Scientist: The target is the 28 kDa Metastriate family member from the tick Rhipicephalus zambeziensis.
Target sequence: MKGISLHLILYAAFYAAPPSAKGATHKLGEGVRLHAQVFYDDSFRNSSTERNDTFMRDHFNKIFASVQAYINKMQLMINISVANVTHNESLVVRDESGTDPLKIQPWKTLEKLREYAQDLNNSNDSIHYLFASREFYENETQTDDLHTNDTFCTGDASATIVHTVAFNYEFYKTATKMTLLTIGLSRPSLLTEEDKKKLQEAFRKCPKYSLKRNRREAGRRRKRGV
Starting minibinder, the first template: MKTPEEKARELLEAYEPELSARERERILRFLASSGSGDVAALARILQAVLDEKERRIARAKARGLPGYESEEASQRALAEFLRRLRQ

Computed backbone of the complex, before any changes:
């Protein structure tokens, strides 16, 4: 009996259990922005029936709006915006033998993306995403998506490579996982007290957007309702 | 009494944020194929994936490659998925 209760407690946040009102008083991540710097390769573009720049920007805007909504439900109150959406096939590192053009060398690709991102000199609250629909293989074995560690809001560029297709309805969930891991969560499904302390320290290094503007706007709405 | 398919679906929902896209796709394919009595086959496939993931993580650590921590997160989730699937 006790073992069942332990499992349920561990997964309460995953099953979208209502957040505790006491947990909401902390407002972790408030004033923090995340700028999504988005790159996609030929394989991701080819997974889409529409490929023009306007469509791709709208698509990623919808995806990252869903990512923000999910993260905010966890009581992690960051604001996510898509800063750029760029097609860039040169970021992909393929199998050196060239025998399978559908395979990506994942660690070499992540390192290439990180180095490219470092040279772009975007703000420290940027994450650089490479979206691809090619399989991630290292030495004939398929790997998971990858991300940089302990880089968010530092001088080191934050980067992640994400395997997905353009219209998979699960796409935002994969992007959410990699966002949470890249900002420093140990698990993307549970915001532990240890994670909260780690994130609070990391977020202190981030630029902040104005809370006065948000409060002034909310106050205006209340006065107009009188 | 849950069917094997209902159990796998509940476990997928429990671990989906931590599983890789390919692991989720393999589980979804099992659910769609209606191999309802063949949980053991799914478990064998996922065990092979887990074993390879362990080897990949070990190689990445030995080479000083970045990013193996996301592999470790999905490794823990997949191991727990498999443990509960086999119960």
């Amino acid at each position: 009996m006790k073992g069942i209760s332990l499992h349920l407690i561990l997964y309460a946040a995953f099953y979208a259990a209502p957040p505790s009102a006491k947990g909401a008083t902390h407002k972790l991540g408030e004033g923090v922005r995340l700028h999504a710097q988005v790159f996609y390769d030929d394989s991701f573009r080819n997974s889409s029936t529409e490929r023009n720049d306007t469509f791709m920007r709208d698509h990623f805007n919808k995806i990252f709006a869903s990512v923000q909504a999910y993260i905010n439900k966890m009581q992690l109150m960051i604001n996510i915006s898509v800063a750029n959406v760029t097609h860039n096939e040169s970021l992909v590192v393929r199998d050196e033998s060239g025998t399978d053009p559908l395979k990506i060398q994942p660690w070499k690709t992540l390192e290439k993306l990180r180095e490219y991102a470092q040279d772009l000199n975007n703000s420290n609250d940027s994450i650089h995403y490479l979206f691809a629909s090619r399989e991630f293989y290292e030495n004939e074995t398929q790997t998971d998506d990858l991300h940089t560690n302990d880089t968010f809001c530092t001088g080191d560029a934050s980067a992640t490579i994400v395997h997905t297709v353009a219209f998979n309805y699960e796409f935002y969930k994969t992007a959410t996982k990699m966002t949470l891991l890249t900002i420093g969560l140990s698990r993307p499904s549970l915001l532990t007290e240890e994670d909260k302390k780690k994130l609070q320290e990391a977020f202190r290094k981030c630029p902040k957007y104005s809370l006065k503007r948000n409060r002034r706007e909310a106050g205006r709405r209340r006065k107009r309702g009188v | 009494m849950k069917t094997p398919e209902e159990k796998a679906r509940e476990l997928l929902e429990a671990y989906e944020p931590e599983l890789s896209a390919r692991e989720r796709e393999r589980i979804l394919r099992f659910l769609a194929s209606s191999g309802s009595g063949d949980v053991a086959a799914l478990a064998r496939i996922l065990q092979a994936v887990l074993d390879e993931k362990e080897r990949r993580i070990a190689r990445a650590k030995a080479r000083g490659l970045p990013g193996y921590e996301s592999e470790e997160a999905s490794q823990r989730a997949l191991a727990e998925f498999l443990r509960r699937l086999r119960q």
Nothing here has been tested for binding at the bench; the structures and the binding outcomes are all computed. The first mutant has valine in place of Leu12, in helix 1, and aspartate in place of Ser20, in the loop after it. How does it fare?

Colleague: It is predicted to impair binding, so the template stays. Leu12 has no steady target contact, and Ser20 only grazes the target's Asp144 and Lys177. The mutant has no dependable modelled pose, so the contacts don't explain the result. One possibility is that a negative aspartate sits poorly near Asp144.

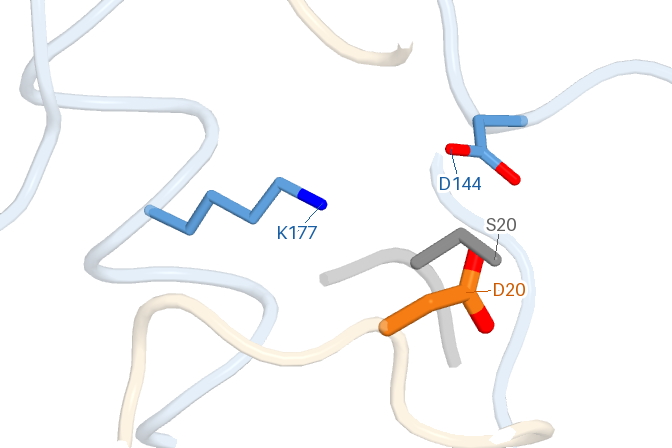
Aspartate in place of the binder's Ser20, near target Asp144 and Lys177, with the old side chain gray, the new one orange and the target's residues blue. Each close-up shows one of several predicted models, with close polar atoms joined by dashes; the discussion ignores those that don't recur across predictions.

Scientist: Next, two edits in helix 4: serine in place of Glu71 and glutamate in place of Arg76.

Colleague: This mutant is expected to be a far stronger binder, and it becomes the template. Glu71 lies against the target's Thr143 and Asp144, and its side chain hydrogen-bonds to Asp144's backbone, but its negative charge is also close to Asp144's. Ser71 keeps a hydrogen bond to Asp144 without that charge, which may help. Arg76 gives up a hydrogen bond to the backbone of Ser186, and Glu76 finds no steady partner. The whole pose shifts too, so neither edit can be credited alone.

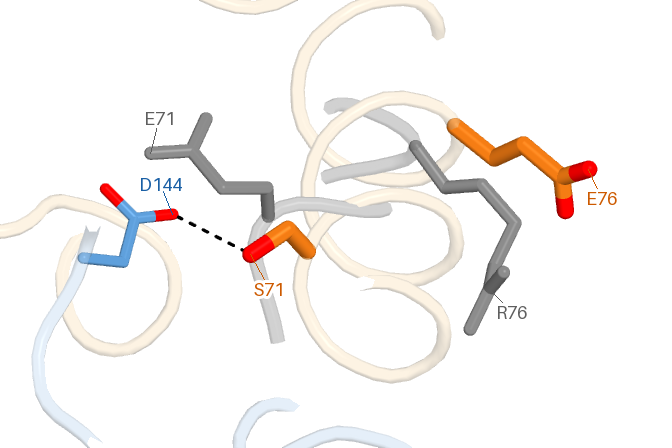
Serine in place of Glu71 and glutamate in place of Arg76, with target Asp144.

Scientist: On that template, try phenylalanine in place of Glu25, in helix 2, and arginine in place of Leu65, in the loop before helix 4.

Colleague: It ranks worse, and the template stands. Glu25 packs against the target's Val165; Phe25 does too, and adds Tyr169. Leu65 touches Trp107 and Glu138, while Arg65 keeps only Trp107. The pose moves, and the binder's Arg63 loses its hydrogen bond to Thr141. That loss may contribute, but the contacts give no clear explanation.

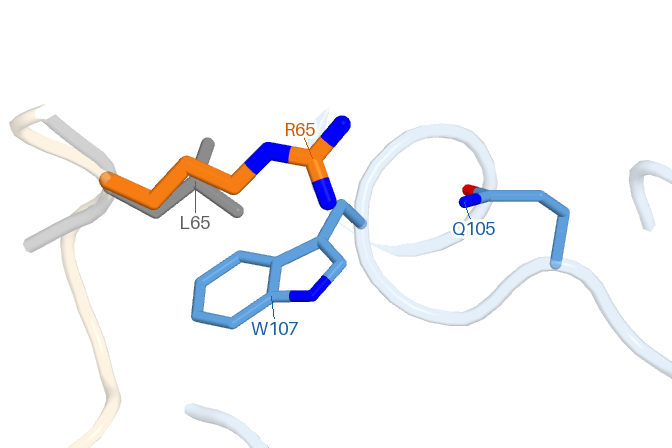
Arginine in place of Leu65, with target Gln105 and Trp107.

Scientist: What about methionine in place of Asp38, in a loop, with alanine in place of Ser70, in helix 4?

Colleague: The modelled interaction gets much weaker, so this mutant is dropped. Asp38 makes only slight contact with the target's Leu6, and Ser70 rests on Leu181. No reliable placement emerges for the mutant. Alanine lacks serine's hydroxyl, but nothing here shows that this is the cause.

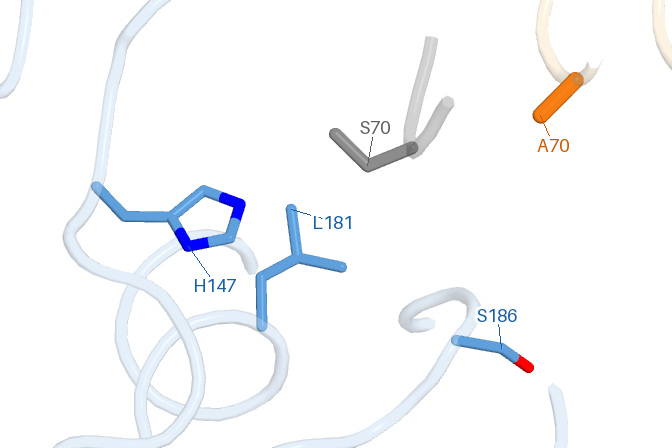
Alanine in place of Ser70, with target His147, Leu181 and Ser186.

Scientist: Now phenylalanine in place of Glu16, in helix 1, and isoleucine in place of Ser74, in helix 4.

Colleague: Binding is predicted to be badly impaired, and the template is kept. Glu16 forms a salt bridge with the target's Lys173, whereas Ser74 has only light contact with Lys177 and Pro188. The mutant's pose is unclear, but phenylalanine has no charge to offer Lys173, which probably hurts.

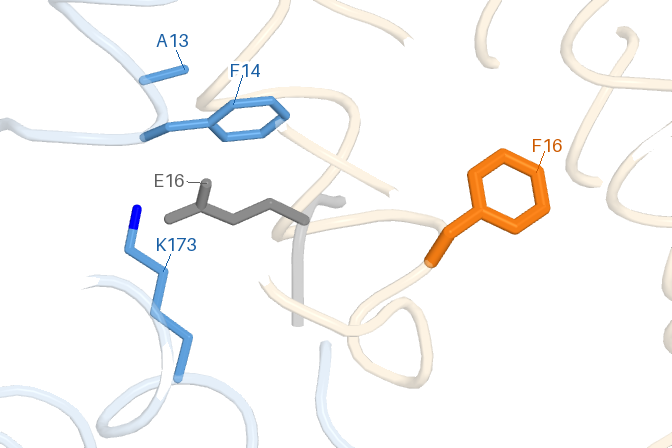
Phenylalanine in place of Glu16, with target Ala13, Phe14 and Lys173.

Scientist: Phenylalanine in place of Glu25 again, this time with glutamine in place of Arg56, in helix 3?

Colleague: This one ranks better and becomes the template. Phe25 still packs on the target's Val165. Arg56 touches only Gln142, while Gln56 reaches Trp107, Thr141 and Thr143. Around them, the binder's Arg22 gains a salt bridge with Asp144 and Arg59 a hydrogen bond to Thr141, though Glu18 loses one to Ser189's backbone. A neutral, polar glutamine plausibly suits the threonines, but the edits came together and the pose shifts.

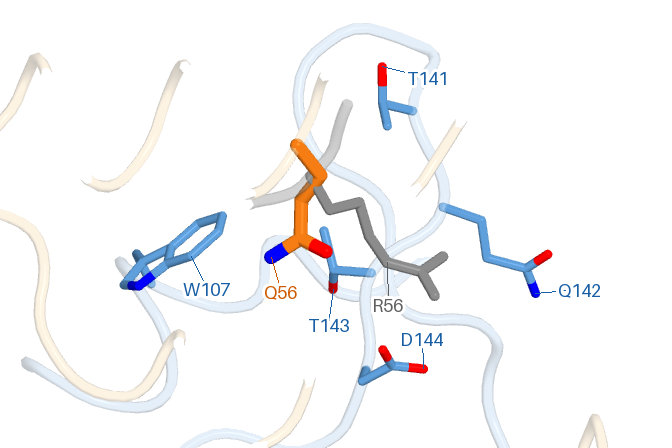
Glutamine in place of Arg56, with target Trp107, Thr141, Gln142, Thr143 and Asp144.

Scientist: Then leucine in place of Val39, in helix 3, and valine in place of Ala73, in helix 4.

Colleague: Predicted binding is essentially unchanged, so the template stays. Residue 39 has no steady target contact either way. Ala73 packs on the target's Pro188, and the larger Val73 also reaches Lys177. Meanwhile Gly67 loses a backbone hydrogen bond to Asn149, and Ser70 loses one to Asp145's backbone. Those losses may cancel the gain.

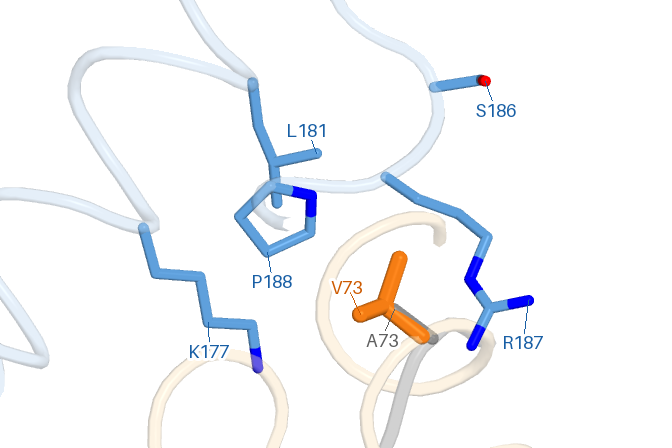
Valine in place of Ala73, with target Lys177, Leu181, Ser186, Arg187 and Pro188.

Scientist: Keep valine in place of Ala73, and add arginine in place of both Leu65 and Pro66, neighbours in the loop before helix 4.

Colleague: The mutant is expected to be a stronger binder, and it is the new template. Leu65 packs on the target's Trp107; Arg65 does too, and now adds a salt bridge with Glu138, a sensible pairing of opposite charges. Pro66 gives up its backbone hydrogen bond to Trp107, and Arg66 has only passing contacts there. Val73 again touches Lys177 and Pro188. The gain belongs to the set, not to any one edit.

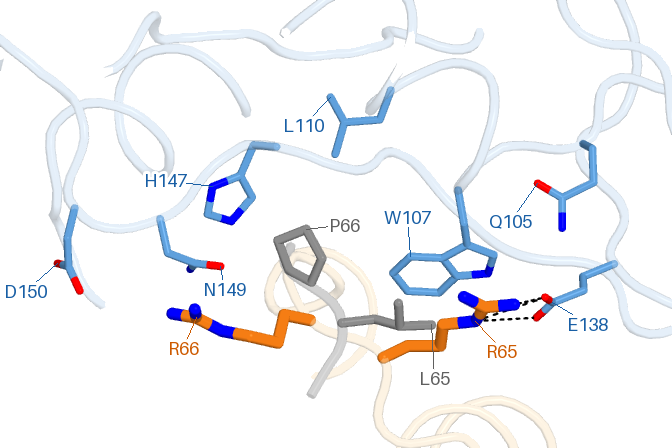
Arginine in place of Leu65 and of Pro66, with target Gln105, Trp107, Leu110, Glu138, His147, Asn149 and Asp150.

Scientist: Leucine in place of Arg24, in helix 2, and glutamate in place of Ala77, in helix 4?

Colleague: It ranks far worse, and the template holds. Arg24 packs on the target's Lys173 and hydrogen-bonds to Thr174; Ala77 has no steady contact. The mutant has no trustworthy pose, but leucine's side chain cannot make that hydrogen bond, a likely part of the loss.

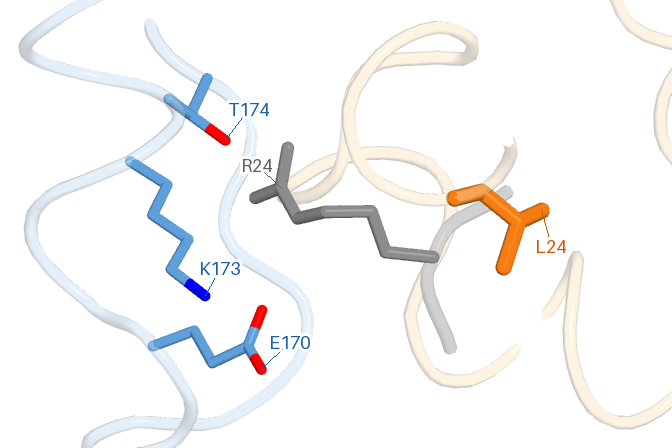
Leucine in place of Arg24, with target Glu170, Lys173 and Thr174.

Scientist: Proline in place of Arg22, in helix 2, with glycine in place of Ser74, in helix 4.

Colleague: The modelled interaction becomes much weaker, so the template is unchanged. Arg22 has a salt bridge with the target's Glu135 and packs on Gln142; Pro22 touches His163 instead. Position 74 makes only faint contact before and after. Proline and glycine both tend to destabilize helices, which may add to the lost charge pair.

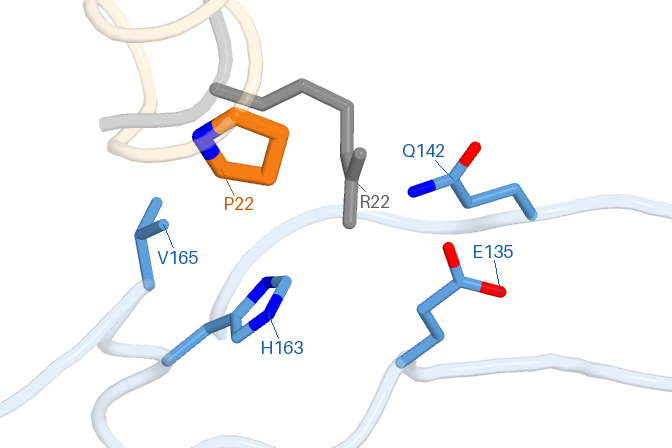
Proline in place of Arg22, with target Glu135, Gln142, His163 and Val165.

Scientist: And tryptophan in place of Arg65, with arginine in place of Glu76?

Colleague: Binding is predicted to be impaired, and the template remains. Trp65 still packs on the target's Trp107 and Glu138 but loses the salt bridge with Glu138. Glu76 has a salt bridge with Arg187, and Arg76 barely meets that residue. Giving up two opposite-charge pairs is a plausible reason, with the share of each unknown.

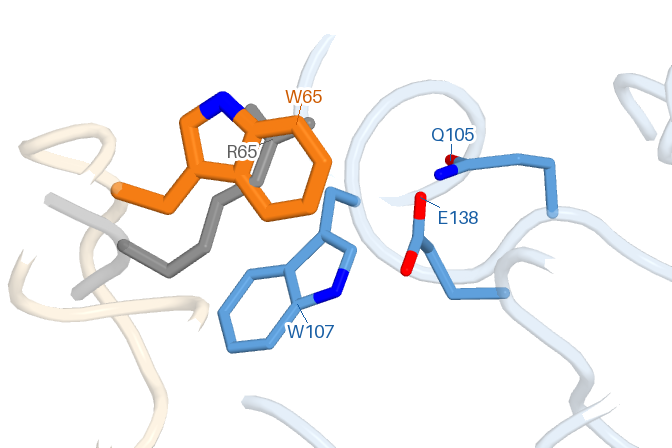
Tryptophan in place of Arg65, with target Gln105, Trp107 and Glu138.

Scientist: A subtler edit, aspartate in place of Glu18, in helix 1, joined by tyrosine in place of Arg22.

Colleague: This mutant ranks worse and is not carried forward. Asp18 keeps the salt bridge with the target's Arg187, the hydrogen bond to Ser189 and the backbone hydrogen bond to Lys177, losing only the contact with Pro188. Tyr22 loses the salt bridge with Glu135 and the packing on Gln142. The damage more likely comes from position 22, though the pair isn't separated.

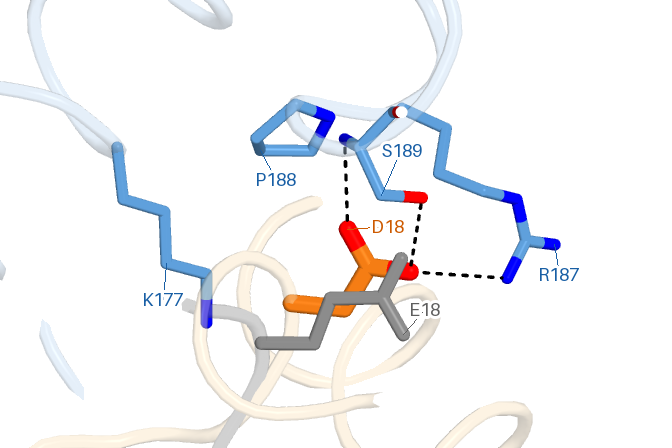
Aspartate in place of Glu18, with target Lys177, Arg187, Pro188 and Ser189.

Scientist: Lysine in place of Glu18, then, and glutamine in place of Arg24?

Colleague: It is expected to be a much weaker binder, so the template stays. Lys18 retains hydrogen bonds to the target's Lys177 and Ser189 but loses the salt bridge with Arg187, where two positive charges would now repel. Gln24 swaps its contacts with Lys173 and Thr174 for a hydrogen bond to Tyr169. Either edit could be costly.

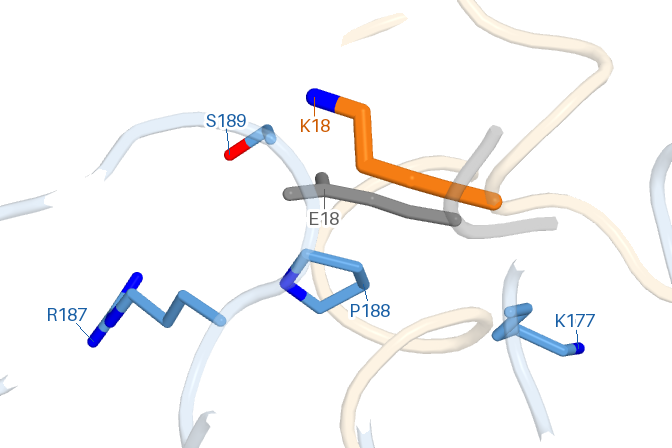
Lysine in place of Glu18, with target Lys177, Arg187, Pro188 and Ser189.

Scientist: Three edits now: isoleucine in place of Pro17, in helix 1, isoleucine in place of Arg24, and alanine in place of Lys53, in helix 3.

Colleague: Predicted binding drops sharply, and the template is retained. Pro17 packs on the target's Tyr70, Arg24 contacts Lys173 and Thr174, and Lys53 forms a salt bridge with Asp144. The mutant's placement is uncertain, but neither isoleucine nor alanine can replace the polar and charged contacts at 24 and 53.

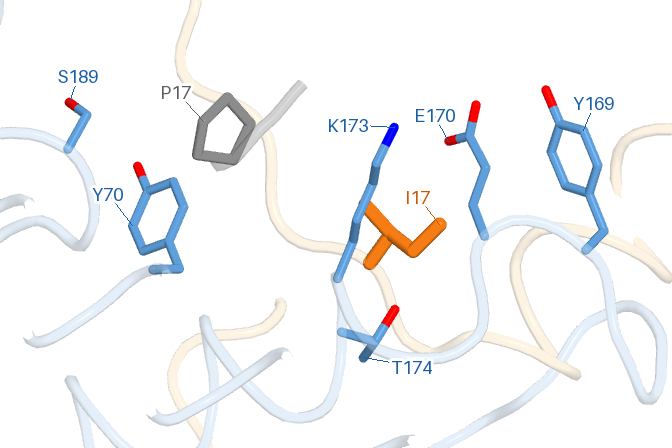
Isoleucine in place of Pro17, with target Tyr70, Tyr169, Glu170, Lys173, Thr174 and Ser189.

Scientist: Glutamate in place of Arg24, plus leucine in place of Glu69 and isoleucine in place of Ser70, both in helix 4?

Colleague: The mutant ranks far worse, leaving the template as it is. Glu24 does gain a salt bridge with the target's Lys173. Leu69 packs on Trp107 and Leu146 but loses hydrogen bonds to His147 and Asn149. Ile70 touches more residues, yet loses its hydrogen bonds to Lys177. The pose shifts, and the added greasy contact apparently doesn't repay the lost polar ones.

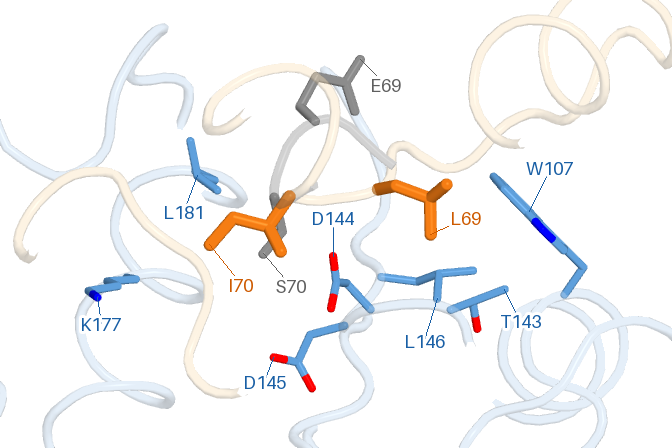
Isoleucine in place of Ser70 and leucine in place of Glu69, with target Trp107, Thr143, Asp144, Asp145, Leu146, Lys177 and Leu181.

Scientist: Serine in place of Arg24, glycine in place of Arg66, and lysine in place of Glu76?

Colleague: Binding is predicted to be strongly impaired, and the template is again kept. Ser24 only brushes the target's Tyr169, losing Lys173 and Thr174. Lys76 loses the salt bridge with Arg187, as expected when like charges meet. Residue 66 has little contact either way. The shorter side chain at 24 and the reversed charge at 76 may both matter.

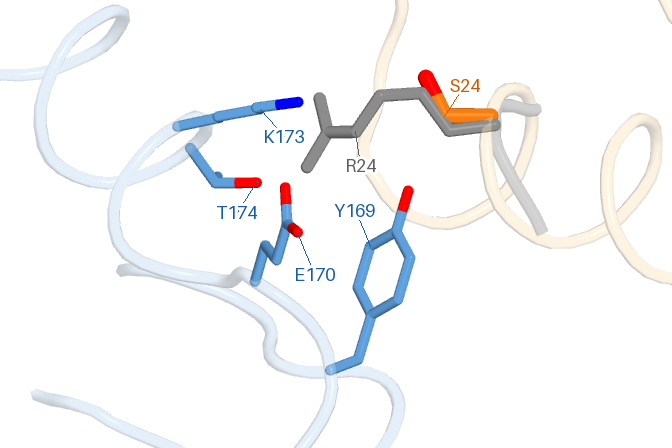
Serine in place of Arg24, with target Tyr169, Glu170, Lys173 and Thr174.

Scientist: So which design is the overall best?

Colleague: The mutant with arginine at 65 and 66 and valine at 73, which also carries Phe25, Gln56, Ser71 and Glu76. It is predicted to bind far better than the start.
Final sequence: MKTPEEKARELLEAYEPELSARERFRILRFLASSGSGDVAALARILQAVLDEKERQIARAKARGRRGYESSEVSQEALAEFLRRLRQ

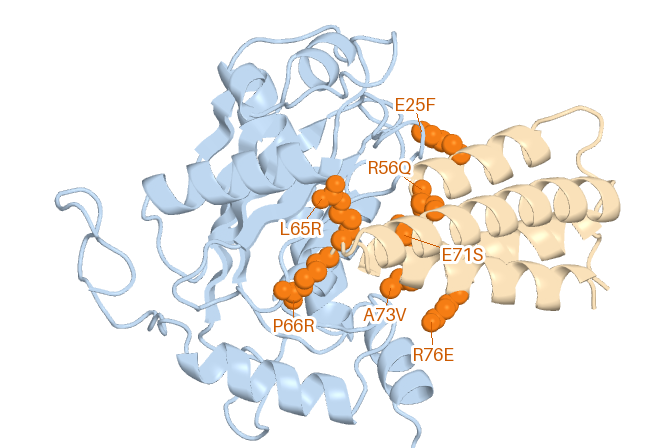
The whole final complex, target pale blue and binder pale orange, with the side chains that differ from the start as orange spheres.

Scientist: What does this target want from a binder?

Colleague: The predictions favor matching its charges. On helices 1 and 4, they favor acids: Glu16 facing the target's Lys173, and Glu18 and Glu76 facing Arg187. Facing its acidic patches, they favor bases: Arg22 toward Glu135, Lys53 toward Asp144, and Arg65 toward Glu138 while also lying on Trp107. Arg65 appears in both a worse and a better mutant, so its value seems to depend on its surroundings.

Arg24 looks hardest to replace: leucine, glutamine, isoleucine, glutamate and serine all rank far worse, though always alongside other edits. Small, polar Ser70 also looks worth keeping, with the same caution. Neutral, polar side chains appear to suit 56 and 71, near Thr141, Thr143 and Asp144. Phe25 against Val165 and Val73 against Pro188 are compatible with better predicted binding, but neither is proven helpful alone.

What to avoid, on these predictions, is a positive charge facing Arg187, proline within helix 2, and trading polar contacts for greasy bulk at 69 and 70.